The target was a phosphotyrosine protein phosphatase I domain-containing protein, possibly a single domain of it, and the binder was an antibody Fv. All structures and outcomes described here came from computation, and none was measured in an experiment.

Target sequence: MRNFLFVCSQNKLRSPTAEQIFADVEGIEVSSAGTNHDAENPLTDELVDWADTIFVMERAHRNKVQRHFRRSLNGKRIVCLEIPDDYDFMQPELVALLKARMARHLPVAPPVG

Starting design: VH: QVQLKQSDAELVKPGASVKISCKASGYTFTEYAIHWVKQKPEQGLDWIGYILLLNDTIKYNEKFKDKVTLTADKSSSTASMHLNSLTSEDSAVYFCKRHSKEGGYWGQGTTLTVSS VL: DILMTQSHKFMSTSVGDRVSITCKASQDVKNFLAWYQQKPGRSPKVLIYSATSRATGVPDRFTGSGSGTDFTLTISNVQSEDLTDYFCQQSLGGLLTFGVGTKLELK

Residues are numbered sequentially along each chain. The starting design sat across an acidic target loop and the helix that follows it. In CDR-H3, heavy-chain K101 formed a salt bridge with target D85 and a backbone hydrogen bond with D86, while heavy-chain H99 hydrogen-bonded to target D88 and Q91. Heavy-chain Y50, L52 and L54 covered target P92, E93 and A96 on the helix, and heavy-chain Y32 lay against target Y87 and E93. Light-chain F32 rested on target L13 and F89, and light-chain S91 hydrogen-bonded to target D88.

## Design 1

Light-chain G94→S was predicted to leave binding about the same. The glycine had only grazed target F89, M90 and P92, and the serine made no lasting contact, so little seemed to depend on this edge position. The starting design remained the parent sequence.

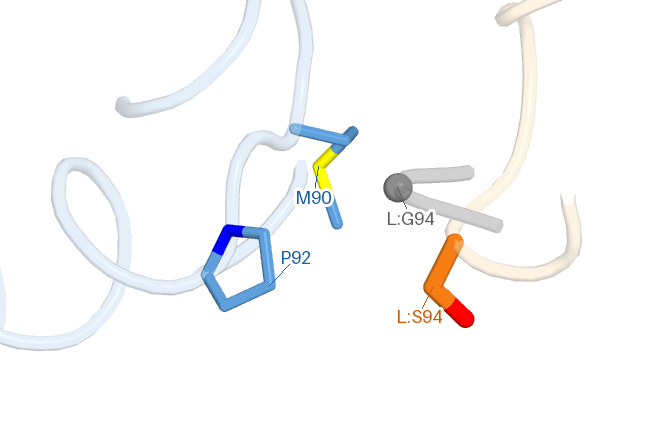
Light-chain G94→S near target M90 and P92, with the old side chain in gray, the new one in orange and target residues in blue. Only one of the repeated predictions is pictured each time, with dashes for its possible hydrogen bonds; the description keeps to bonds found in a majority of the models.

## Design 2

Heavy-chain L52→K + light-chain F32→Y + light-chain G94→A was expected to hurt badly. The model could not place the variant reliably, and it was dropped. Heavy-chain L52 had lain against target P92 and E93, and a charged lysine may suit the proline ring poorly, though no edit was tested alone.

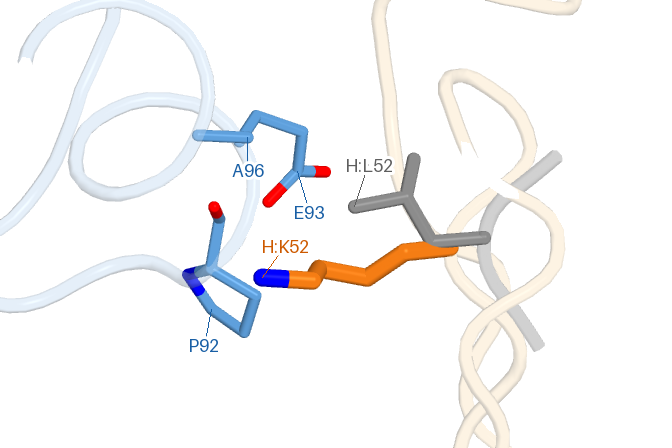
Heavy-chain L52→K, laid onto the parent pose, with target P92, E93 and A96.

## Design 3

Heavy-chain Y50→K + light-chain L92→I + light-chain G93→A was predicted to impair binding severely. No dependable pose emerged, and the parent sequence stood. The light-chain positions had been peripheral, whereas heavy-chain Y50 had covered target P92. Losing that aromatic surface was one possible cause.

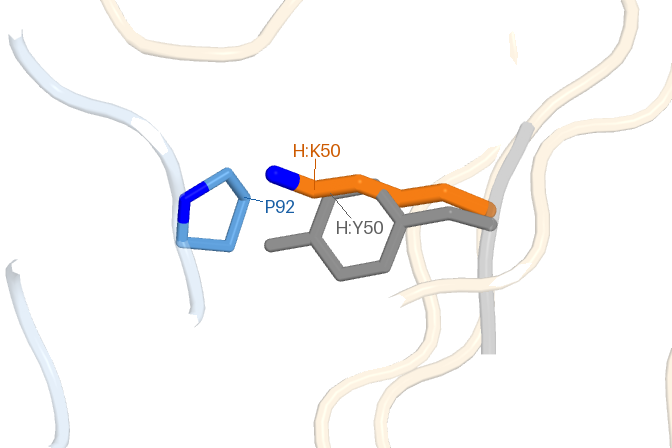
Heavy-chain Y50→K, superimposed on the parent pose, with target P92.

## Design 4

With heavy-chain L54→I + N55→K + K101→Q, the prediction was a large loss of binding. The pose was uncertain, and the edits were discarded. The first two lay near target A96. The third removed the charge paired with target D85, which neutral glutamine could not replace, so it was a plausible contributor.

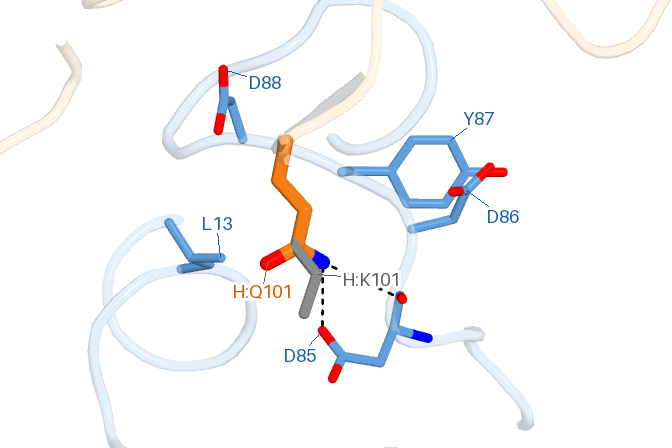
Heavy-chain K101→Q with target L13 and D85 through D88.

## Design 5

Light-chain F32→M + L92→F + G94→P was expected to make little difference. The methionine kept target F89 but lost L13, the new phenylalanine settled against F89, and the proline made no stable contact. Light-chain N31 also reached target K12. These gains and losses may have offset each other, and the parent sequence was retained.

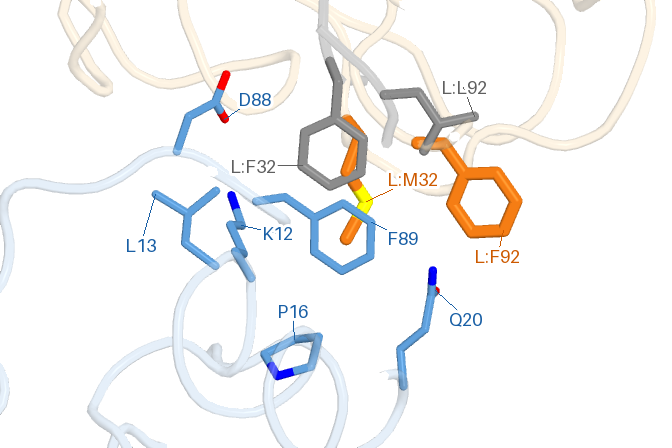
Light-chain F32→M + L92→F with target K12, L13, P16, Q20, D88 and F89.

## Design 6

Heavy-chain Y32→L + light-chain S91→Y + light-chain G94→Q was predicted to impair binding sharply. The complex could not be modelled with confidence, and the design was set aside. It removed an aromatic ring from beside target Y87 and put a bulky one where a serine had bonded to target D88. Either change could have disturbed the fit.

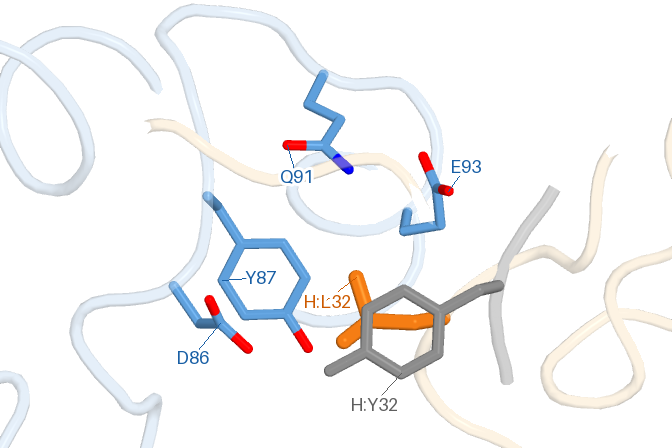
Heavy-chain Y32→L with target D86, Y87, Q91 and E93.

## Design 7

For heavy-chain Y32→H + heavy-chain S100→K + light-chain F32→W, predicted binding was essentially unchanged. The lysine gained a salt bridge with target D86, but the histidine only brushed target Y87 and E93, and the tryptophan kept target F89 while losing L13. Better charge pairing may have been cancelled by poorer packing, and the edits were not kept.

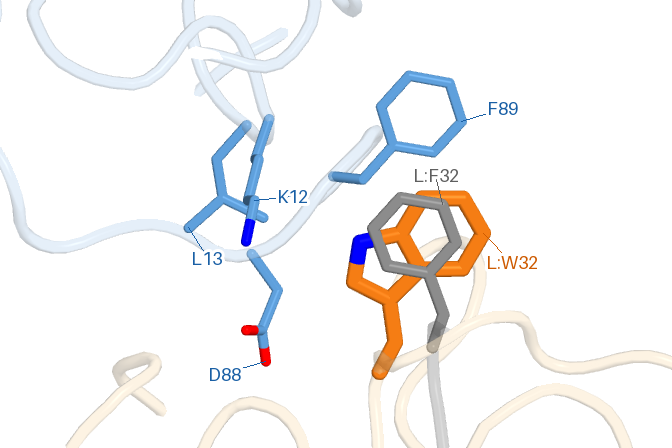
Light-chain F32→W with target K12, L13, D88 and F89.

## Design 8

Heavy-chain H99→P + heavy-chain K101→R + light-chain L92→Y was expected to hurt substantially. It gave no trustworthy pose and was rejected. Arginine preserved the charge facing target D85, but proline could not reproduce the histidine's hydrogen bond to target D88 and may have distorted CDR-H3. The separate effects remained unknown.

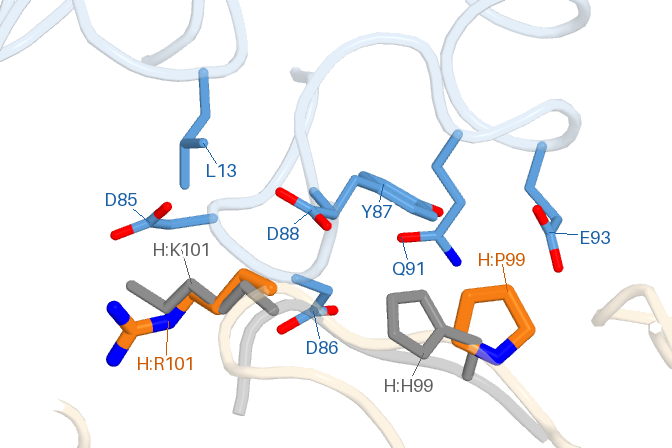
Heavy-chain H99→P + K101→R with target L13, D85 through D88, Q91 and E93.

## Design 9

Heavy-chain N55→D was predicted to improve binding. The asparagine had scarcely reached target A96, while the similarly sized aspartate sat against it. Closer packing may have contributed, but an alanine contact did not explain why a negative charge would help. This design became the parent sequence.

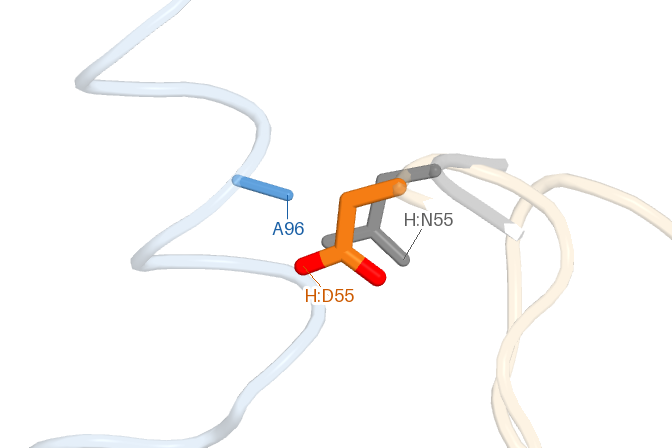
Heavy-chain N55→D with target A96.

## Design 10

Heavy-chain Y32→D + L52→I + L54→D was predicted to impair binding greatly. No reliable placement was found, and the parent sequence was kept. The isoleucine was a conservative swap, but the aspartates replaced side chains that had lain against target Y87, E93 and A96. Lost nonpolar surface and repulsion from nearby target acids were reasonable suspects.

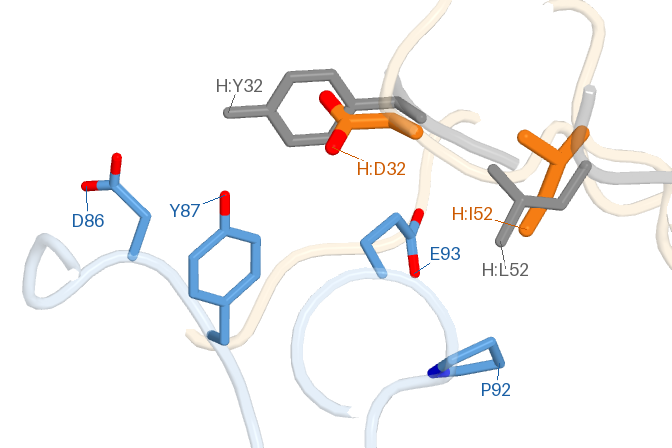
Heavy-chain Y32→D + L52→I, laid onto the parent pose, with target D86, Y87, P92 and E93.

## Design 11

On its own, heavy-chain H99→N was expected to hurt heavily. The asparagine kept the backbone hydrogen bond to target Q91, but lost the histidine's bond to target D88 and its packing against Q91. The smaller side chain apparently could not serve both residues, and H99 stayed.

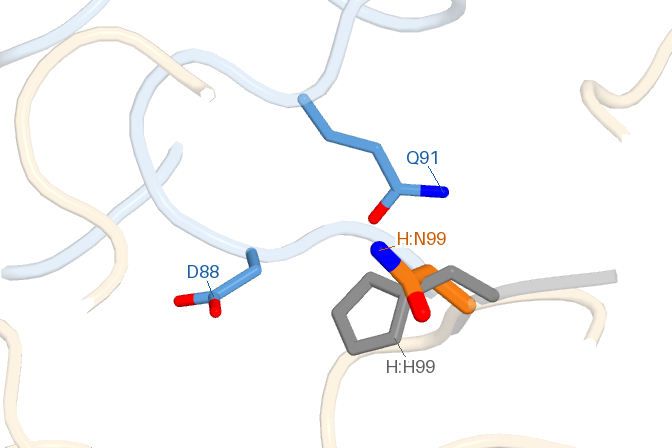
Heavy-chain H99→N with target D88 and Q91.

## Design 12

Heavy-chain L52→I + heavy-chain L54→V + light-chain S91→H was expected to help. The isoleucine still covered target P92 and E93, the valine touched target L97 as well as A96, and the histidine maintained a hydrogen bond to target D88.

The pose also shifted. Heavy-chain E31 gained a salt bridge with target R101 and a backbone hydrogen bond to Y87, and heavy-chain Y32 bonded to target D86. In exchange, heavy-chain Y32 lost its packing against target E93, heavy-chain A33 its backbone bond to that residue, and heavy-chain Y50 its contact with target P92. The benefit may have come from this reseating as a whole. All three edits entered the parent sequence.

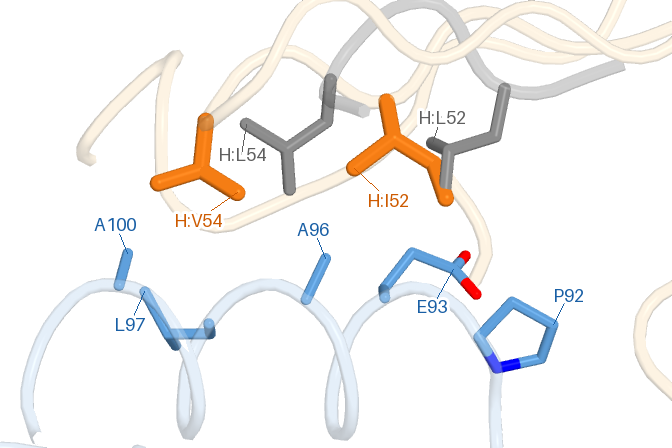
Heavy-chain L52→I + L54→V with target P92, E93, A96, L97 and A100.

## Design 13

Heavy-chain R98→Y + light-chain G93→A + light-chain G94→L was predicted to impair binding markedly. The arginine's salt bridge with target D86 gave way to a glancing tyrosine contact. The leucine settled on target P92, the alanine held no contact, and heavy-chain A33 and H99 regained bonds to target E93 and D88. The lost charge pair may have outweighed those gains, and the design was dropped.

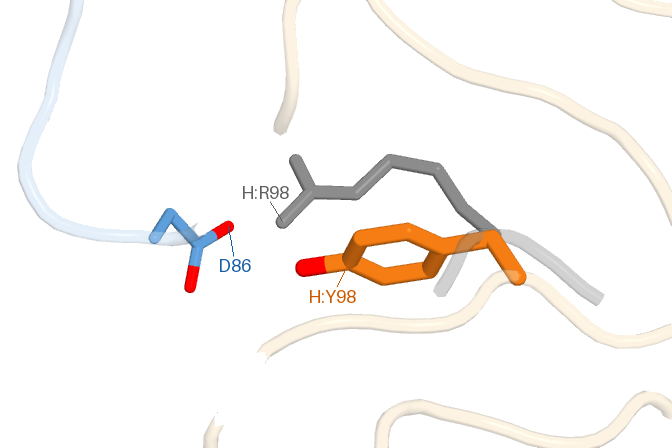
Heavy-chain R98→Y with target D86.

## Design 14

Heavy-chain K101→D + light-chain H91→S + light-chain G93→N was expected to hurt severely. The pose was unresolved, and the parent sequence stood. Light-chain serine had previously bonded to target D88, so the charge reversal looked the likelier problem: it put an acid where lysine had engaged target D85 and D86.

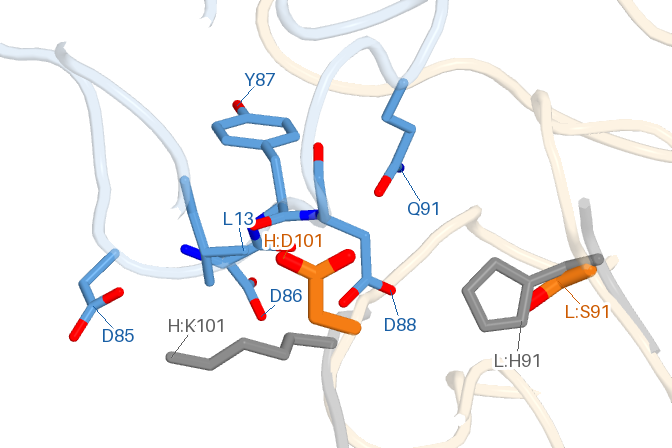
Heavy-chain K101→D + light-chain H91→S, superimposed on the parent pose, with target L13, D85 through D88 and Q91.

## Design 15

The single edit heavy-chain I52→V was predicted to impair binding by a wide margin. Valine still touched target E93 but no longer P92, and heavy-chain A33 lost contact with E93. Heavy-chain Y50, D55 and H99 recovered contacts with target P92, A96 and D88, respectively, without rescuing the design. The position seemed to need the reach of isoleucine or leucine, and I52 was kept.

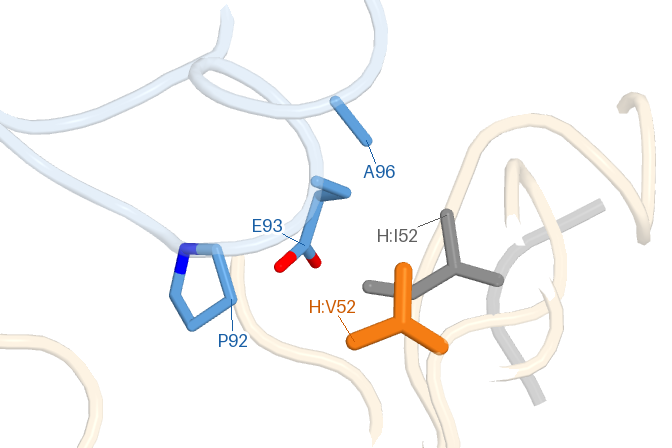
Heavy-chain I52→V with target P92, E93 and A96.

## Design 16

Heavy-chain A33→Y + H99→T + S100→I was expected to hurt a great deal. With no credible pose, it went no further. Tyrosine may have crowded target E93, and isoleucine could not supply the serine hydroxyl for bonding to target D86. H99 touched the target only lightly in the parent sequence, so its share was unclear.

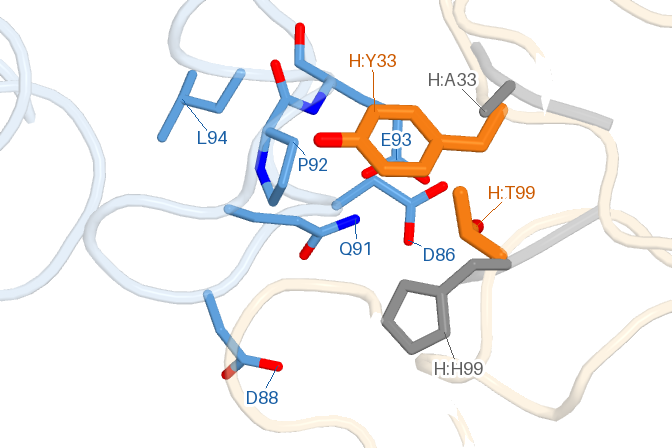
Heavy-chain A33→Y + H99→T, laid onto the parent pose, with target D86, D88 and Q91 through L94.

## Design 17

Heavy-chain K101→R + light-chain F32→L + light-chain G93→N was predicted to improve binding. Arginine kept the lysine's salt bridge with target D85 and its backbone bonds with D86. It added hydrogen bonds to the backbone of target D85 and Y87, and spread against L13, Y87 and D88. The leucine lay against target D88 as the phenylalanine had, and the asparagine remained marginal to target P92.

Arginine's broad, multi-donor head group offered the likeliest explanation, although the edit was not isolated. Its presence here also suggested that design 8 had suffered from its other edits or its different background. All three edits were carried forward.

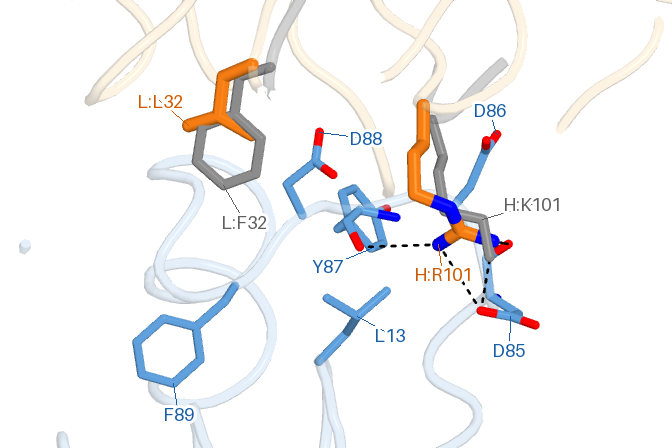
Heavy-chain K101→R + light-chain F32→L with target L13 and D85 through F89.

## The resulting design

Design 17 was the best overall, with a confidently modelled interface and predicted binding far better than at the start. It carried heavy-chain L52→I + L54→V + N55→D + K101→R and light-chain F32→L + S91→H + G93→N.

Final sequence: VH: QVQLKQSDAELVKPGASVKISCKASGYTFTEYAIHWVKQKPEQGLDWIGYIILVDDTIKYNEKFKDKVTLTADKSSSTASMHLNSLTSEDSAVYFCKRHSREGGYWGQGTTLTVSS VL: DILMTQSHKFMSTSVGDRVSITCKASQDVKNLLAWYQQKPGRSPKVLIYSATSRATGVPDRFTGSGSGTDFTLTISNVQSEDLTDYFCQQHLNGLLTFGVGTKLELK

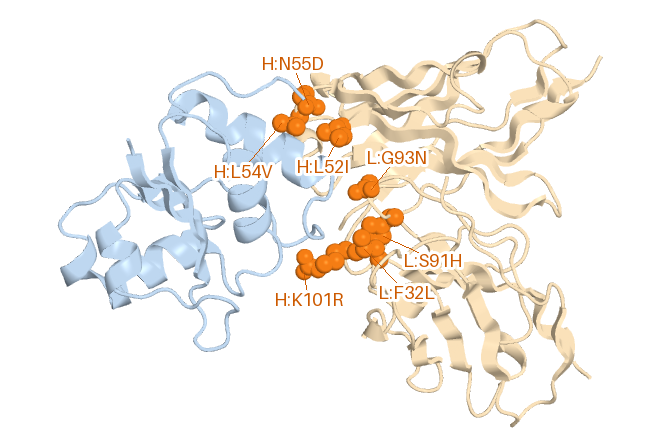
The whole final complex, with the target in pale blue, the binder in pale orange and the side chains that differ from the start as orange spheres.

## What the predictions favored

At the acidic target loop, the predictions favored positive charges and hydrogen-bond donors. Heavy-chain R101 paired with target D85 and gripped the loop's backbone, heavy-chain R98, S100 and Y32 converged on target D86, and light-chain H91 bonded to target D88. Histidine was preferred to asparagine at heavy-chain 99, at least in the earlier pose.

Along the target helix, they favored well-fitted aliphatic side chains: heavy-chain I52 over target P92, E93 and A96, and heavy-chain V54 over target A96 and L97. Heavy-chain A33 and H35 met target E93, while heavy-chain E31 supplied an acid for target R101. Aspartate helped at heavy-chain 55, though it made no firm contact in the final pose. Light-chain 32 and 94 tolerated several side chains.

The clearest changes to avoid were the isolated ones, heavy-chain I52→V and H99→N. Combined edits also argued, less directly, against removing the positive charge at heavy-chain 98 or 101, adding bulk at heavy-chain 33, or putting charged residues at heavy-chain 32, 50, 52 or 54.